# An antibody Fv against the bacterial adapter ClpS

An arginine on a β-strand of ClpS, the bacterial ATP-dependent Clp protease adapter protein, marked the site where both chains of an antibody Fv met their target.

Target sequence: MPEPGGQGDVQLKKKTDLKKPDMYKVIMLNDDYTTMEFVVEVLMKFFQKDPVNAQRIMFEIHEKGAGDVGTFTYDIAQSKVQKVHRYAREKEFPLRCRIEKA

Starting Fv: VH: EVQLVESGGGLVQPGGSLRLSCAASGFTFNSSHMNWVRQAPGKGLEWVSWIGKRGTFAYYADSVKGRFTISRDNAKNSLSLQMNSLRDEDTAVYYCARETTSRHIIAIDVWGQGTTVTVSS VL: DIQMTQSPSSVSASVGDRVTITCRASQGIGFTLAWYQQKPGKAPKFLIYATSSLESGVPSRFSGSGSGTDFTLTISSLQPEDFATYYCLQEGTFKYTFGGGTKVEIK

All structures and outcomes described here were computed, and none was checked by experiment. Numbering is sequential along each chain, with antibody residues marked heavy or light and unmarked residues belonging to ClpS.

The arginine, R98, initially formed a salt bridge with heavy E99 and a hydrogen bond with light Y96. Light CDR3 lay along its strand, light CDR1 met the helix bearing Y74 and Q78, and the heavy chain reached the regions around D32, K64 and R96. Each mutant was compared with the working design, the highest-ranking sequence up to that point.

## The R98 strand and its flanks

Light F94I was predicted to bind far more weakly and was discarded. The phenylalanine had rested against I27, L29 and R98 while its backbone paired with that of I99. No reliable pose emerged for the mutant, but a smaller, branched side chain plausibly could not cover this largely nonpolar patch as the flat ring had.

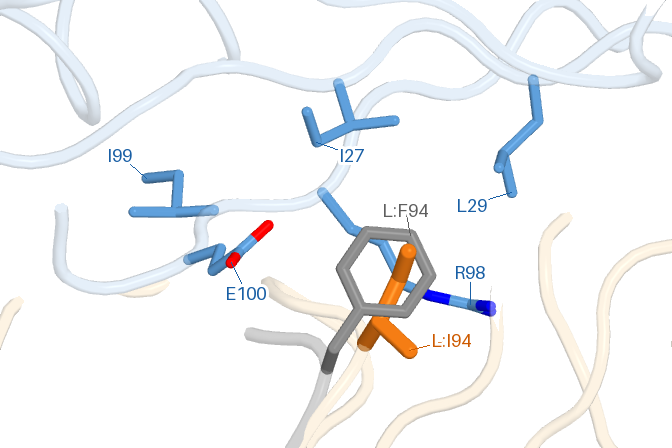
Light F94I is overlaid on the earlier pose near I27, L29 and R98, with the old side chain gray, the new one orange and target residues blue. Each close-up shows one of several predicted models, with close polar atoms joined by dashes; some don't hold up in repeat predictions, and the text doesn't count them.

Heavy F57Y/I106F ranked lower, leaving the starting Fv in place. The antibody docked differently: heavy Y57 lay against E92 and F93, whereas the phenylalanine had met K64 and A66. Heavy F106 still touched R96 and reached H85 and R89, but lacked the isoleucine's backbone hydrogen bond to R96. Neither mutation could be blamed individually.

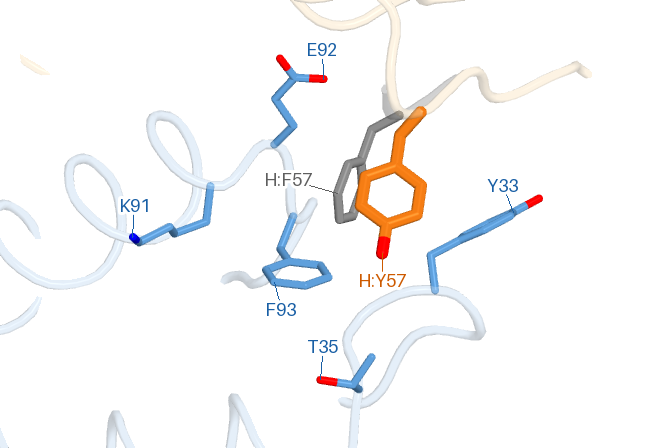
Heavy F57Y is shown near E92 and F93, with the old binder superimposed on the new pose.

For light T93V, predicted affinity was much lower, so threonine stayed. It had packed against I99, and the mutant could not be placed with confidence. Valine has almost the same shape but carries a methyl in place of the hydroxyl, suggesting that polarity mattered here, although the contacts revealed no target partner for that hydroxyl.

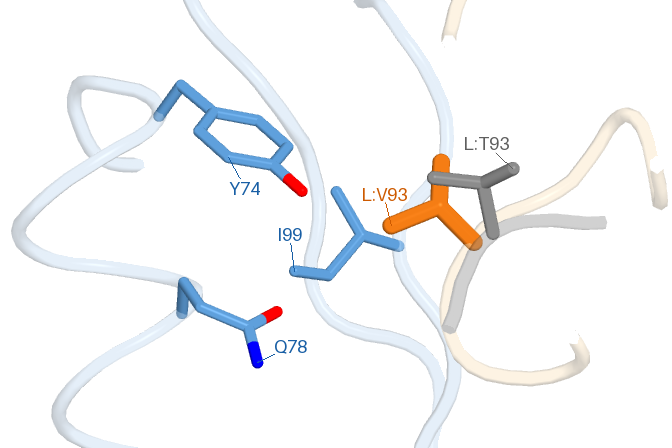
Light T93V is overlaid on the earlier pose beside Y74, Q78 and I99.

The combination light T93V/F94I was also expected to be a far weaker binder and was dropped. It altered the side chains resting on I99 and on I27, L29 and R98, and again gave no dependable pose. Neither mutation compensated for the other.

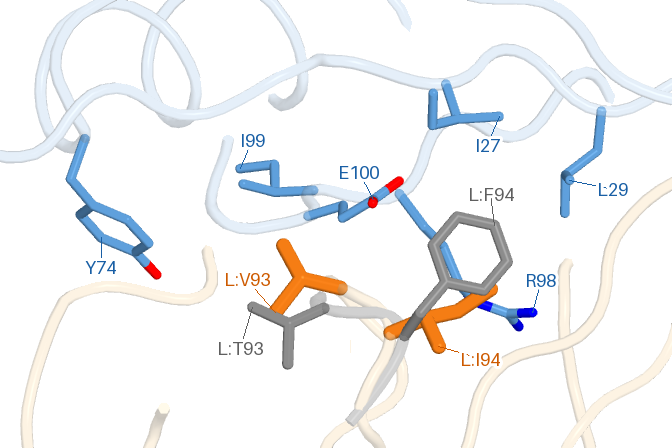
Light T93V/F94I is placed on the earlier pose near I27, L29, R98 and I99.

Heavy G52N/F57Y/I106F with light G92L ranked far higher and became the working design. Light L92 kept the glycine's backbone pairing with I99 and added side-chain packing against Y74, Q78, V81 and I99, between helix and strand. Heavy N52 grazed K64 and G65, where glycine had made no steady contact. Heavy Y57 retained A66 but not K64, and heavy F106 lay against R89 and R96 without the former backbone bond. Heavy E99 gained a salt bridge to R96, and backbone bonding to R98 passed from light E91 to light T93 and F94.

Because heavy F57Y/I106F had ranked lower by itself, the reversal depended on heavy G52N, light G92L or both. Burial of the nonpolar leucine was an attractive explanation, but no mutant isolated it.

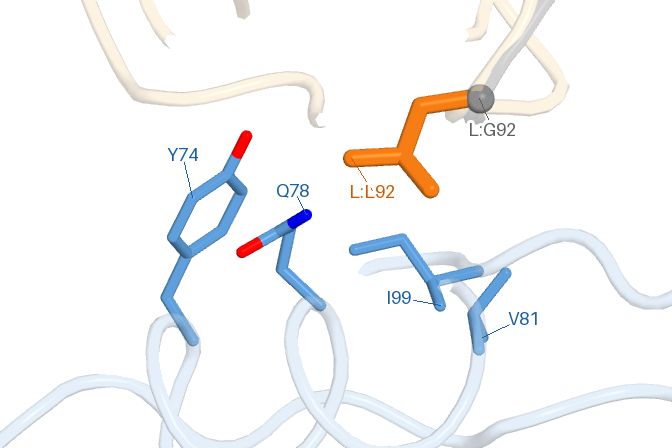
Light G92L is shown among Y74, Q78, V81 and I99.

## The K64 edge and the arginine pair

The predicted effect of heavy R54K with light Y96T was positive, and both were carried forward. Heavy K54 stayed against G65 but gave up the arginine's hydrogen bonds to the H62 and E63 backbone. Light T96 only brushed R98, which the tyrosine had both bonded and covered. Meanwhile, the heavy F106 backbone gained a bond to R96, and the light E91 backbone replaced that of light F94 as a partner for R98. The local losses did not explain the gain, though smaller side chains may have let the loops settle differently.

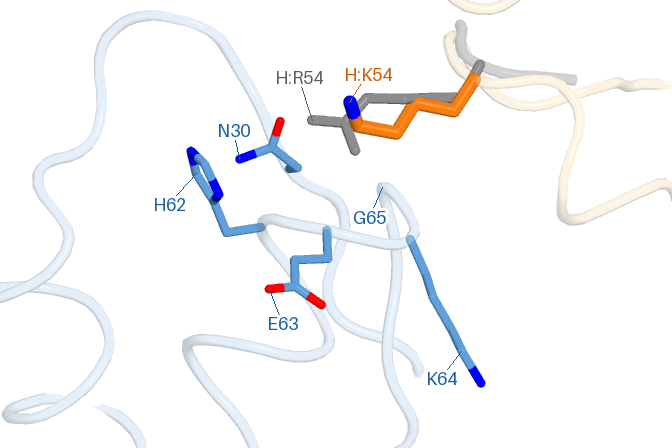
Heavy R54K is shown beside H62, E63, K64 and G65.

Heavy T56K left predicted affinity essentially unchanged and was not kept. A hydrogen bond to the K64 backbone gave way to packing against the same residue, apparently an even exchange.

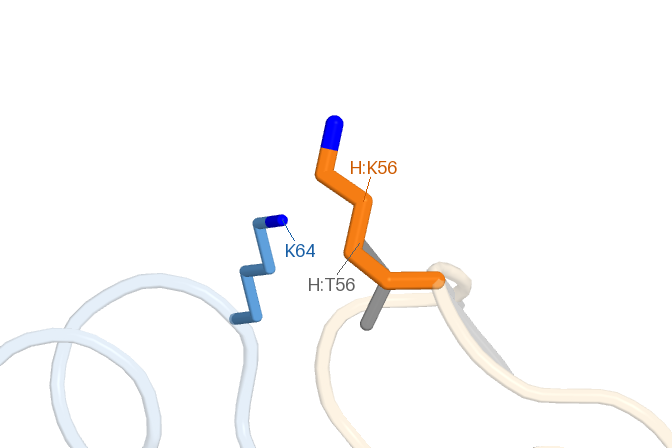
Heavy T56K is shown next to K64.

## The Y74 helix and its neighbours

Heavy F106E with light Q27W/I29L/G30L was predicted to bind much more weakly and was set aside. Heavy E106 preserved the contacts with R96 and added a salt bridge to it, and light E91 gained one too. Light W27 lay on Y74 as glutamine had, light L29 made only glancing contact like its predecessor, and light L30 pressed on Q82, which glycine had merely skimmed. Heavy K53 lost a hydrogen bond to N30. These changes hardly accounted for so large a fall; crowding in light CDR1 or the cost of burying a carboxylate may have contributed.

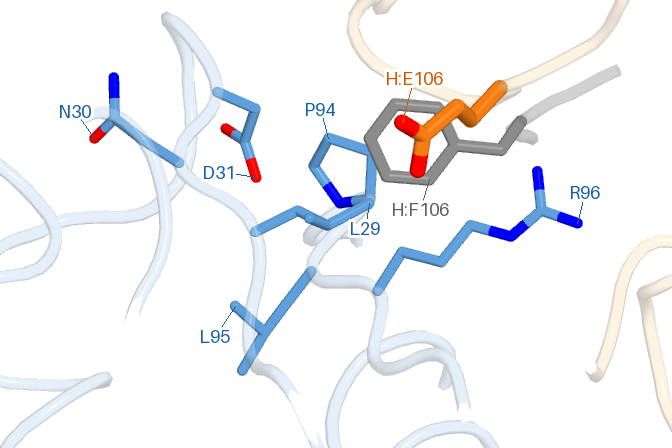
Heavy F106E is shown near P94, L95 and R96.

Light G28I ranked about level with the working design, which retained glycine. The backbone hydrogen bond to Y74 survived, the isoleucine reached Q78, and heavy Y57 picked up I27. A contact made through the main chain probably left this position fairly indifferent to its side chain.

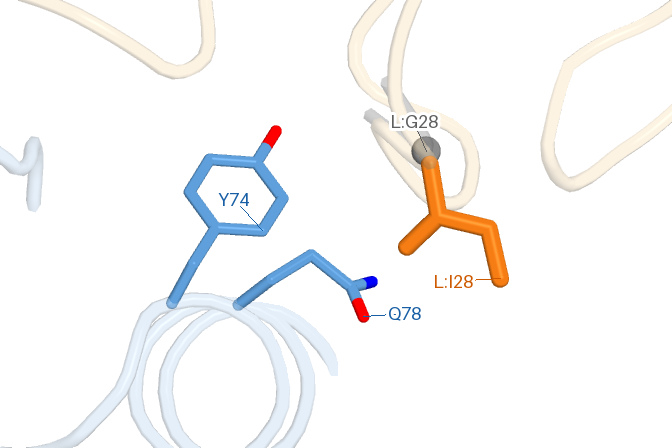
Light G28I is shown beside Y74 and Q78.

Predicted affinity was lower for light T93K, which was rejected. Lysine maintained packing on I99, extended to Y24 and Y74, and bonded to R98 through its backbone, while light E91 gained a salt bridge to R96. The added contacts did not explain the decline. Together with the valine result, it suggested a preference for a small, neutral, polar side chain.

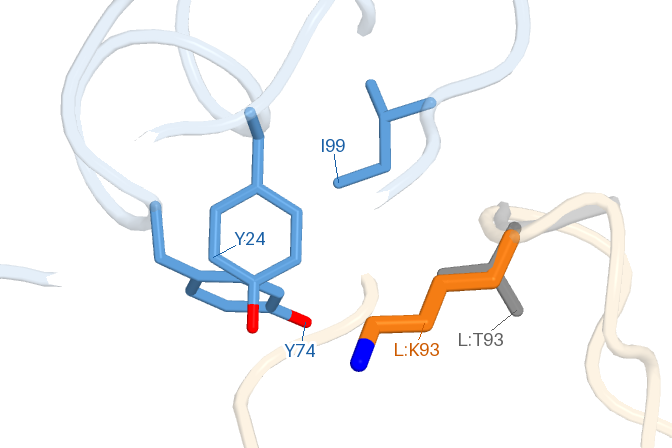
Light T93K is shown with Y24, Y74 and I99.

## The CDR3 loops around R96

Light E91T was expected to be a stronger binder and entered the working design. Threonine kept the backbone hydrogen bond to R98 but lost the one to R96. Heavy H104 gained packing on R89 and a bond to the F93 backbone, and heavy K53 reached D31, while heavy F106 lost its backbone bond to R96 and light L92 left Y74. Removing an acid near arginines might seem costly, but the glutamate had been bonding through its backbone, and a compact neutral residue perhaps allowed heavy CDR3 to seat better.

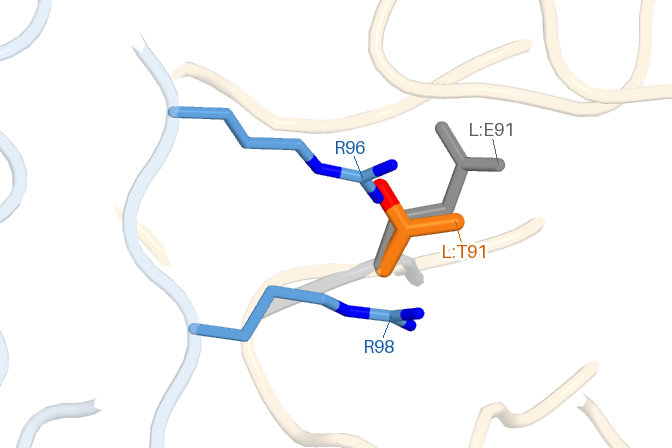
Light E91T is shown beside R96 and R98.

The predicted effect of heavy K54H/S102W/F106D with light F31Q was neutral, and none was adopted. Heavy D106 exchanged the ring's packing on H85 and P94 for salt bridges to R96 and R98. Heavy H54 traded a bond to the E63 backbone for contact with N30 and G65, heavy W102 remained on Y33, and light Q31 largely withdrew from Q82. Heavy CDR3 gained backbone bonds to R89 and R96 as light T93 and T96 lost their bonds to R98, so gains and losses may have cancelled.

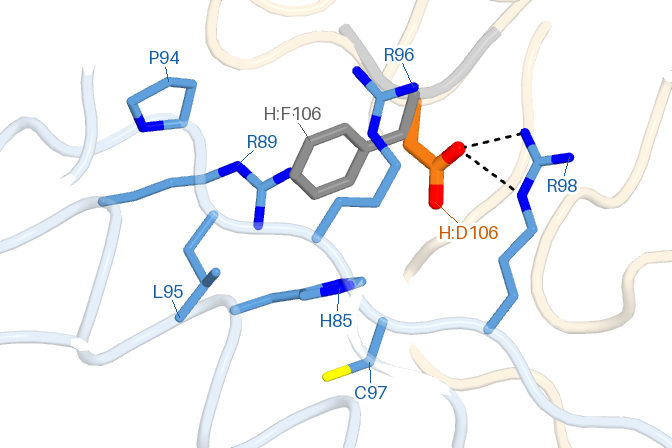
Heavy F106D is shown among H85, P94, R96 and R98.

Light L92I was predicted to bind about as tightly as the working design, so leucine remained. Isoleucine reproduced the packing on Q78, V81 and I99 and the backbone pairing with I99. Light T91 added a bond to R96 and light F94 touched E100, without evident benefit. Either aliphatic shape seemed to fit.

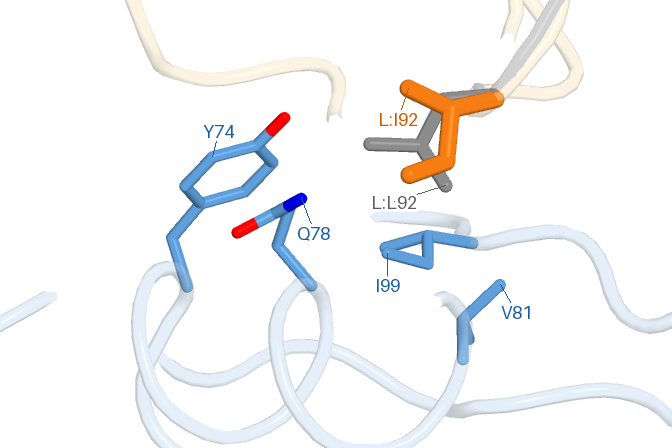
Light L92I is shown with Q78, V81 and I99.

Heavy Y59F/E99R/S102M/F106L ranked far lower and was abandoned. No trustworthy pose was obtained, leaving only the earlier contacts to interpret. The mutations removed the heavy Y59 hydroxyl that had bonded to E100 and replaced the side chains resting on Y33 and on H85, P94 and R96. They also reversed the charge of heavy E99, the salt-bridge partner of R96. Repulsion was a likely contributor, though it could not be separated from the other changes.

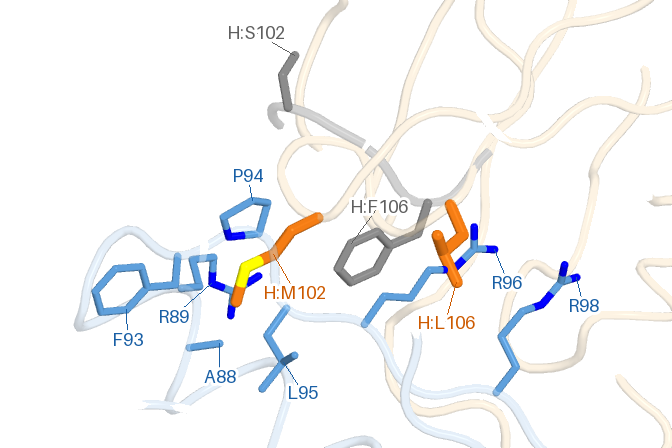
Heavy S102M/F106L is overlaid on the earlier pose near R89, F93, P94 and R96.

Heavy F106W with light G28E made no appreciable difference to predicted affinity and was not retained. Tryptophan stayed against H85 and R96, replacing packing on P94 with hydrogen bonds to the P94 and L95 backbone. Light E28 preserved the bond to Y74 and reached Q78, as isoleucine had. Elsewhere, light F94 gained contact with E100, heavy H104 left P94, and light T96 lost its bond to R98.

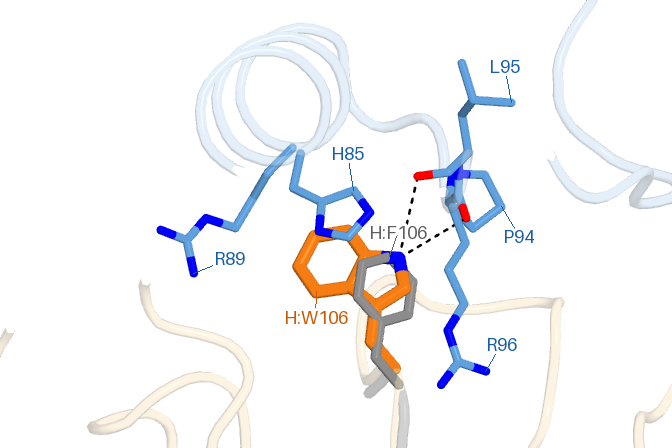
Heavy F106W is shown near H85, P94, L95 and R96.

## The interface as a whole

The best design overall carried heavy G52N/R54K/F57Y/I106F and light E91T/G92L/Y96T. It ranked far higher than the starting Fv, and its interface was predicted with confidence.

Final Fv: VH: EVQLVESGGGLVQPGGSLRLSCAASGFTFNSSHMNWVRQAPGKGLEWVSWINKKGTYAYYADSVKGRFTISRDNAKNSLSLQMNSLRDEDTAVYYCARETTSRHIFAIDVWGQGTTVTVSS VL: DIQMTQSPSSVSASVGDRVTITCRASQGIGFTLAWYQQKPGKAPKFLIYATSSLESGVPSRFSGSGSGTDFTLTISSLQPEDFATYYCLQTLTFKTTFGGGTKVEIK

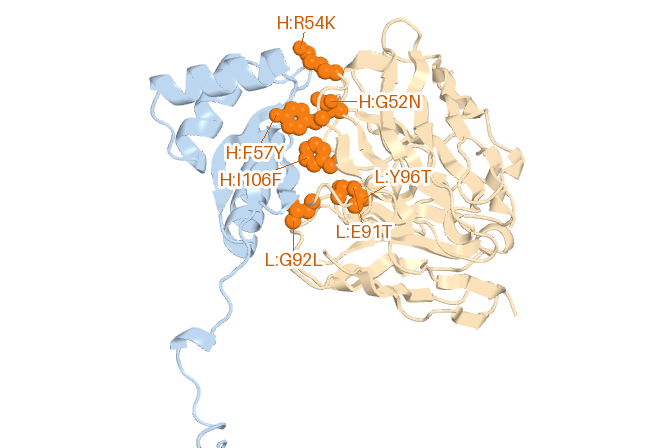
The final complex is shown with ClpS pale blue, the Fv pale orange and the side chains that differ from the start as orange spheres.

The predictions favored a light CDR3 that bonded through its backbone to R98 and I99. Along that loop they preferred threonine to glutamate at light 91, accepted leucine or isoleucine at light 92 against V81 and I99, and called for threonine at light 93 and an aromatic ring at light 94 over I27 and L29.

In the heavy chain, the favored designs retained K53 opposite target D32, Y59 opposite target E100 and the acidic E99 opposite target R96. Heavy 106 accommodated phenylalanine, tryptophan or aspartate, although it was never mutated alone. Larger side chains at heavy 56 and light 28 brought no predicted advantage.

The models argued most directly against isoleucine at light 94 and valine or lysine at light 93. Less certainly, because the evidence came from combined mutations, they discouraged a positive charge at heavy 99 and several bulky replacements at once in light CDR1.